A binder at this site must cover exposed nonpolar side chains while accommodating the charged groups scattered around them. The target is a bacterial phosphohydrolase, possibly one domain of it, and the binder is a 69-residue minibinder that meets it mainly through helices 1 and 3. All structures and binding effects here come from computation, not experiment.

Target sequence: MPSARFEEAVVYAVRTHALQARKGGTVPYLAHLFAVASLVMEDGGSEDETIAALLHDAGEDQGGEPRLHDIGARFGSNVAAIVLGCSDTLDVPKPPWEQRKRDYVAHLRTATPEALRVSLTDKLHNARSMAADHAVAGDALWARFNAPRDAQAAYYRQLCDAFRARRDGGPMVAQLCATVEELFGS

Starting binder and first incumbent: QRLLTEYEVSRISSMTFMKYVKIYIANRAKKTPKETDAGKKLRKLYKKLKKTDDAIIIIALLIEIAEIK

Backbone model:
């Protein structure tokens, strides 16, 4: 299943995001990318979708549109389209948090099935990570985020609604929604 | 403390991906003649890769493997 193209994508992701892992002893960003790629595979995603998962934040975090163009040149236009379709924003500077999330949720309603799978697995890993952190830190977790708990809850519930509305969503939608209810439920 | 929690979630979520990476590297090592410098390095790094599920160690090993031509 994995190819030489797959190995090239792993190296590209590692080189692109290496600097995100070195400051302050934080968990390497690459661990998130590997997890998202793994979830795409488990959901039955293609190699293009798996590569897009590894690279899905490269444009947003590491170079904007020139980076997206490089991804297309190296891995093909379908990979680049998936990366673009699951991106929050390529704008520099980024719009305010609430605007970005509102626009992203709206985008999911018409995203391609491939971008939808990568987006779903990305949000599932984020939700699981938050739930694990909350189990350890309790409500002190929310001080680590720019948006307060209630805004995070509203966003993740809106994500659940958007993914559930898609016929081509996937079996992981139920897993995301269960995790979100565990994290934010009463 | 947060570092350990995030690693546990990421490590568990990454298991399928890591199995495929390890299979690919094993196959590449088989295709690379074992008497060459590249073949010797690949086999040594693959042995280390097989022994770990620590994401930080795996990332470091993948960087080394990527340097082998």
């Amino acid at each position: 299943m994995p190819s030489a193209r797959f190995e090239e994508a792993v190296v590209y992701a590692v080189r692109t995001h290496a600097l995100q892992a070195r400051k302050g002893g934080t968990v390497p960003y690459l661990a998130h990318l590997f997890a998202v790629a793994s979830l795409v595979m488990e959901d039955g995603g293609s190699e293009d979708e798996t590569i897009a998962a590894l690279l899905h934040d490269a444009g947003e975090d590491q170079g904007g549109e020139p980076r997206l163009h490089d991804i297309g040149a190296r891995f093909g236009s379908n990979v680049a389209a998936i990366v673009l379709g699951c991106s929050d924003t390529l704008d520099v500077p980024k719009p305010p948090w609430e605007q970005r999330k509102r626009d992203y949720v709206a985008h999911l309603r018409t995203a391609t099935p491939e971008a939808l799978r990568v987006s779903l697995t990305d949000k599932l890993h984020n939700a699981r990570s938050m739930a694990a952190d909350h189990a350890v830190a309790g409500d002190a977790l929310w001080a680590r985020f720019n948006a307060p708990r209630d805004a995070q809850a509203a966003y993740y519930r809106q994500l659940c609604d958007a993914f559930r509305a898609r016929r081509d969503g996937g079996p992981m939608v139920a897993q995301l929604c269960a995790t979100v209810e565990e994290l934010f439920g009463s | 403390q947060r570092l350990l929690t995030e690693y546990e979630v990421s490590r568990i979520s990454s298991m399928t991906f890591m199995k495929y990476v390890k299979i690919y590297i094993a196959n590449r090592a088989k295709k690379t003649p074992k008497e060459t410098d590249a073949g010797k390095k690949l086999r040594k790094l693959y042995k280390k890769l097989k022994k770990t599920d620590d994401a930080i160690i795996i990332i470091a090993l993948l960087i080394e493997i990527a340097e082998i031509k």

The first mutant, Y24M, replaces a helix 1 tyrosine that lies against the target's Pro2, Ser3 and Glu7. The change increases the binder's predicted affinity, and this mutant becomes the incumbent. Met24 keeps Pro2 and Glu7 and trades Ser3 for the target's Phe6, while binder Ile23 also reaches Pro2. A flexible, nonpolar chain probably fits this patch better than a rigid phenol.

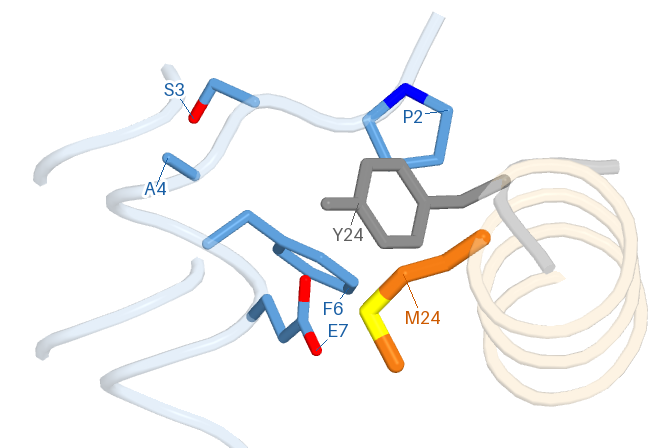
Y24M is shown with the old side chain in gray, the new in orange, and target Pro2, Ser3, Phe6 and Glu7 in blue. Only one of the repeated predictions is pictured each time, with dashes for its possible hydrogen bonds; only those that persist from model to model count as bonds in the text.

R2F alters a residue in the binder's N-terminal loop that has no lasting target contact. Should the binder carry it, affinity is expected to hold steady, so the incumbent stays. Phe2 finds no stable partner either.

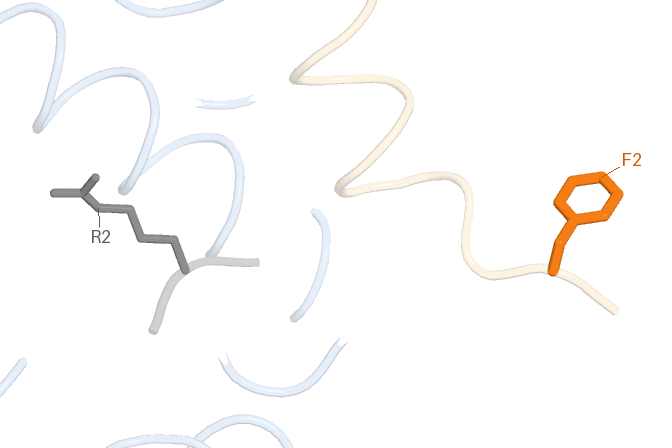
R2F is shown with no target residue close enough to draw.

Binder Ile23, on helix 1, rests on the target's Met1 and Pro2. When it comes to I23S, modelled binding stays where it was, and isoleucine is retained. Serine gives up both contacts, which suggests they contribute little.

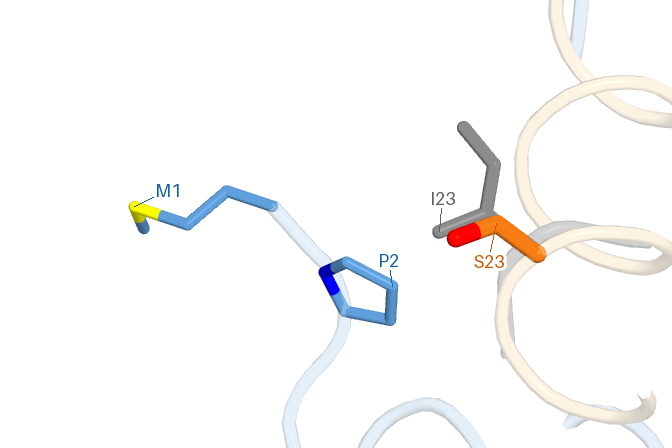
I23S is shown beside target Met1 and Pro2.

K69I replaces the binder's C-terminal lysine, which has no consistent partner. The change increases predicted affinity and joins Y24M in the incumbent. Ile69 settles against the target's Glu7 and Val11, plausibly covering nonpolar surface that lysine leaves open.

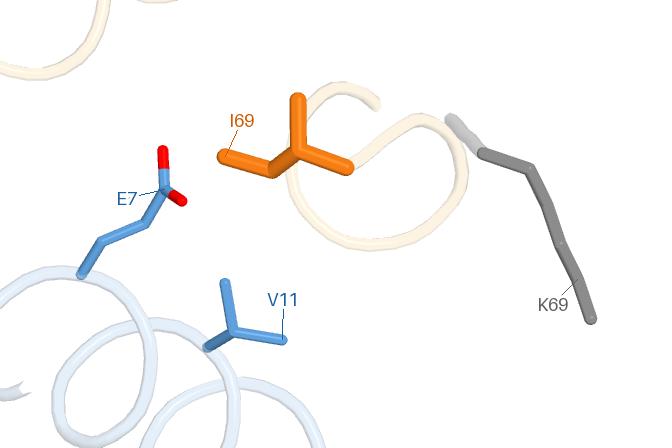
K69I is shown beside target Glu7 and Val11.

L3P changes a binder loop leucine that grazes the target's Val27. With proline there, computed affinity holds steady, and the change is dropped. Pro3 only brushes target Asp133 and Arg144, exchanging one marginal arrangement for another.

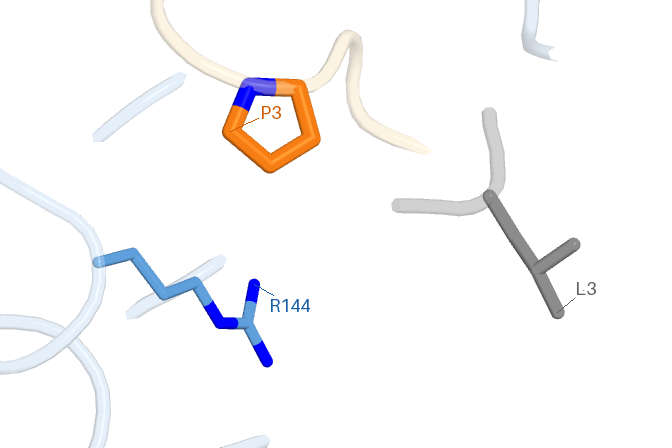
L3P is shown near target Arg144.

In the incumbent, Arg2 skims the target's Lys23 to Val27 stretch and Arg144. With R2N, predicted binding stays where it was, so arginine remains. Asn2 skims part of the same stretch, and binder Leu3 and Leu4 pick up packing and a backbone hydrogen bond, respectively, with target Asp133, to no evident benefit.

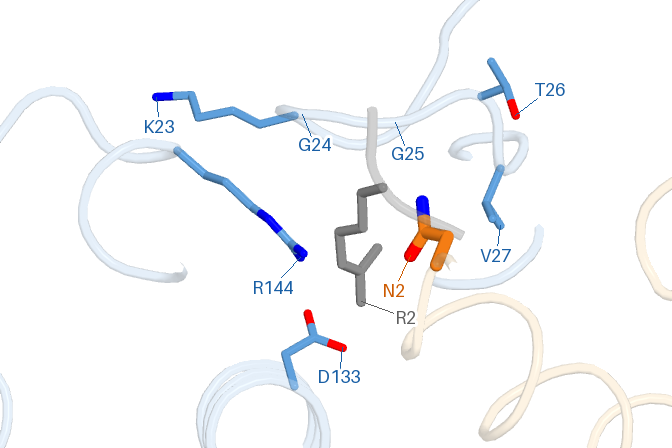
R2N is shown with target Lys23 to Val27, Asp133 and Arg144.

Q1N shortens the binder's first residue, which lightly touches target Gly24, Gly25 and Thr26. The change does not appreciably alter predicted affinity and is set aside. Asn1 has no persistent contact, so those light touches seem dispensable.

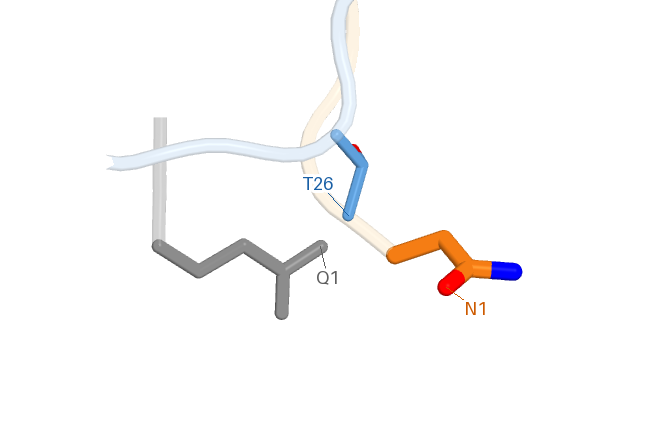
Q1N is shown near target Thr26.

F17K replaces a helix 1 phenylalanine that sits among the target's Phe6, Val10, Phe34, Ala37, Ser38, Met41 and Leu54, with a backbone hydrogen bond to Ser38. Should the binder carry it, affinity is predicted to fall sharply, and Phe17 stays. The mutant cannot be placed reliably on the target, so its contacts are unknown. Lysine would presumably fill this oily pocket poorly and bury an unpaired charge.

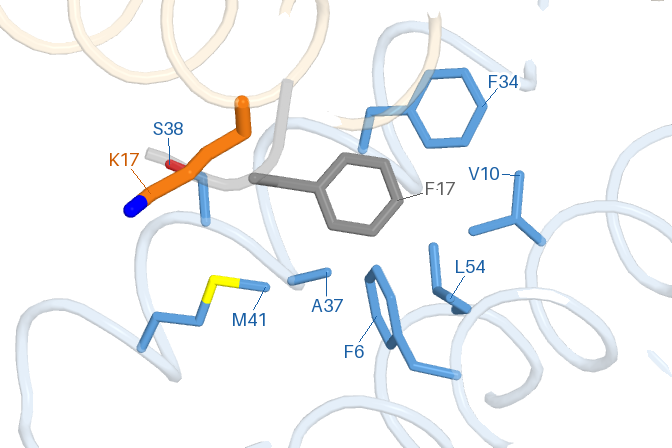
F17K is shown with target Phe6, Val10, Phe34, Met41 and Leu54.

Binder Ala55, on helix 3, makes no sustained contact. When it comes to A55L, modelled binding gets better, and the incumbent takes the change. Leu55 reaches the target's Ala31, and elsewhere binder Arg28 gains packing against target Glu7. The longer side chain likely bridges a gap that a methyl group cannot.

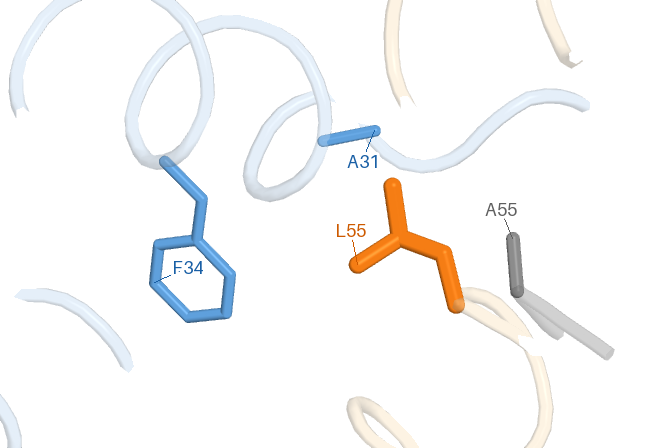
A55L is shown beside target Ala31 and Phe34.

M24K replaces the binder methionine now touching target Pro2, Phe6, Glu7 and Val10. The change decreases predicted affinity, so Met24 stays. Lys24 keeps only Phe6 and Glu7. Binder Val21 gains Val10, but binder Tyr20 and Ile23 lose Pro2, and binder Arg28 loses its salt bridge to Glu7. Flexibility alone is apparently insufficient: despite the nearby glutamate, the patch seems to prefer a nonpolar chain.

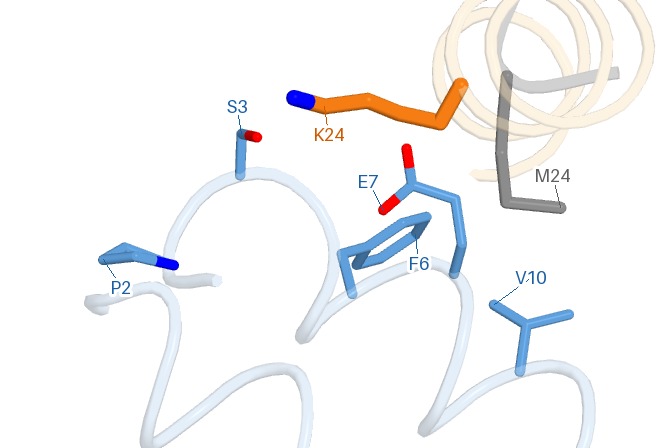
M24K is shown with target Pro2, Phe6, Glu7 and Val10.

N27L changes a helix 1 asparagine that just reaches the target's Met1. Should the binder carry leucine here, its expected affinity holds steady, and the incumbent stands. Leu27 does rest against Met1, but a chain terminus may be too mobile to reward the contact.

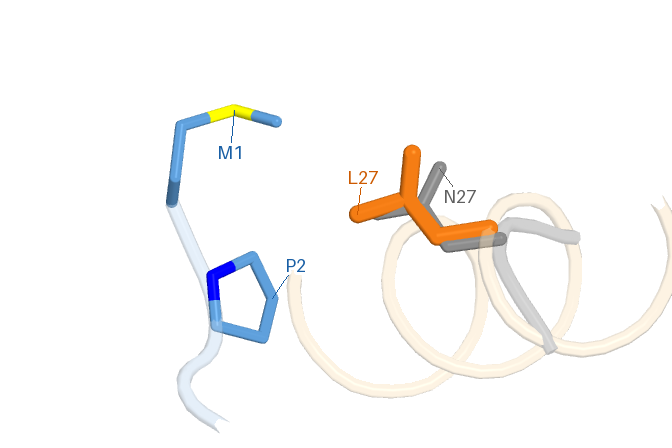
N27L is shown beside target Met1 and Pro2.

Binder Ile69 lies against target Glu7 and Val11 and has a backbone hydrogen bond to target Arg15. As for I69L, computed binding stays where it was, and isoleucine is kept. Leu69 preserves the packing without the hydrogen bond, suggesting that nonpolar coverage is what matters here.

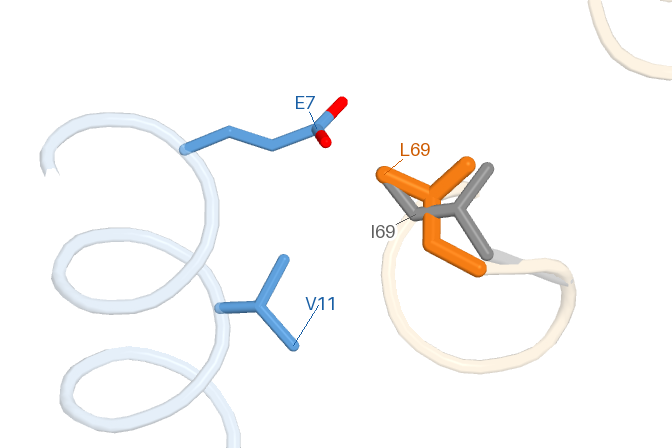
I69L is shown beside target Glu7 and Val11.

E6K reverses the charge of a helix 1 glutamate that pairs with the target's Arg22, touches its Ser129 and sits near its Asp133. The change leaves predicted affinity essentially unaltered and is not kept. Lys6 forms a salt bridge with Asp133 and a hydrogen bond to the backbone of target Lys23, but lies against Arg22. Either charge meets both attraction and repulsion, which may explain the tie.

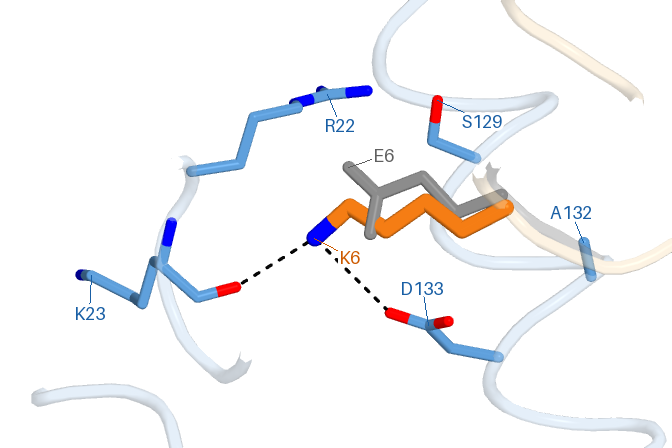
E6K is shown with target Arg22, Lys23, Ser129 and Asp133.

S10D replaces a helix 1 serine that touches target Ala31 and hydrogen-bonds to target His125. Should the binder carry it, modelled affinity holds steady, so serine remains. Asp10 keeps both contacts and adds a salt bridge to target Arg22, while binder Ala66 gains target Val14. The cost of stripping water from the carboxylate may cancel the gain.

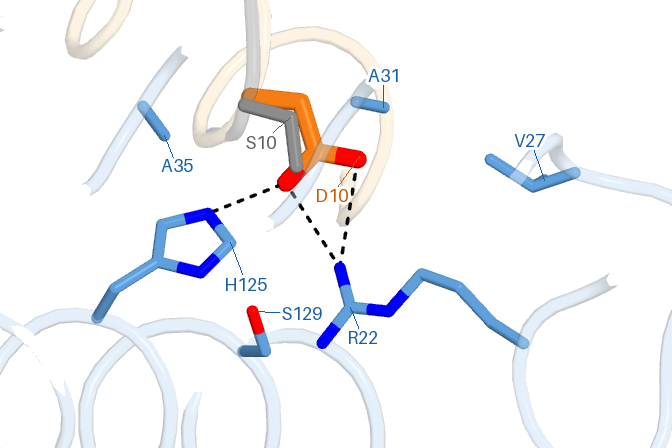
S10D is shown with target Arg22, Ala31 and His125.

Binder Ala66, on helix 3, makes a backbone hydrogen bond to the target's Arg15. When it comes to A66R, predicted binding gets worse, and alanine stays. Arg66 keeps that bond but presses its positive side chain against Arg15, while binder Ile63 and Arg28 lose their packing on target Val14 and Glu7, respectively. Repulsion, added bulk or both are likely responsible.

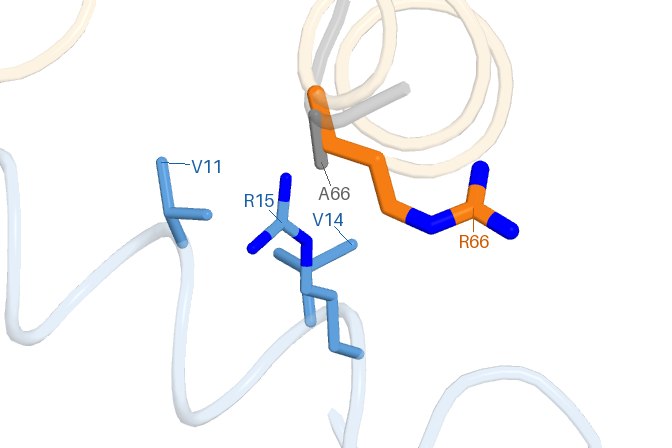
A66R is shown with target Val11, Val14 and Arg15.

L3Y changes the binder loop leucine, which now rests on target Ala135. The change makes no clear difference to computed affinity and is left out. Tyr3 touches the same alanine, so the ring appears to add nothing useful.

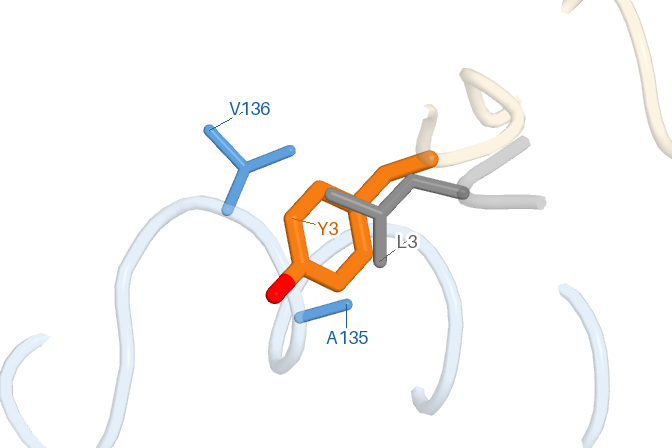
L3Y is shown beside target Ala135 and Val136.

I59A shortens a helix 3 isoleucine that contacts the target's Pro28, Leu30, Ala31 and Phe34. Should the binder carry it, predicted affinity falls steeply, so Ile59 is retained. Ala59 reaches only Pro28, and binder Arg28 loses its packing against target Glu7. The truncation probably leaves a cavity in a nonpolar part of the interface.

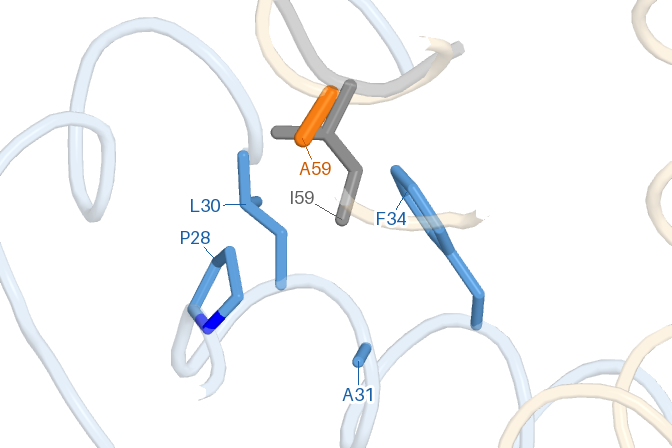
I59A is shown with target Pro28, Leu30, Ala31 and Phe34.

The best design overall carries Y24M, A55L and K69I. It is predicted to bind far better than the start, with a confidently modelled interface.

Final sequence: QRLLTEYEVSRISSMTFMKYVKIMIANRAKKTPKETDAGKKLRKLYKKLKKTDDLIIIIALLIEIAEII

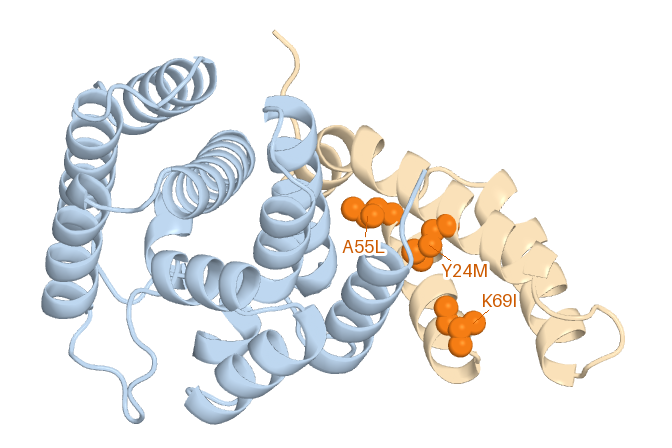
The final complex is shown with the target in pale blue, the binder in pale orange, and binder Met24, Leu55 and Ile69 as orange spheres.

The predictions favor a binder built around two nonpolar anchors: Phe17 in the pocket lined by target Phe6, Phe34 and Met41, and Ile59 against target Pro28, Leu30, Ala31 and Phe34. They reward extending that coverage with a flexible nonpolar chain at binder position 24, leucine at 55, and isoleucine or leucine at 69. The binder's first three residues and positions 23 and 27 tolerate the changes tried, and new salt bridges from positions 6 and 10 bring no net gain. The changes to avoid, on these predictions, are lysine at 17 or 24, a side chain as small as alanine at 59, and a bulky positive residue at 66, beside the target's Arg15.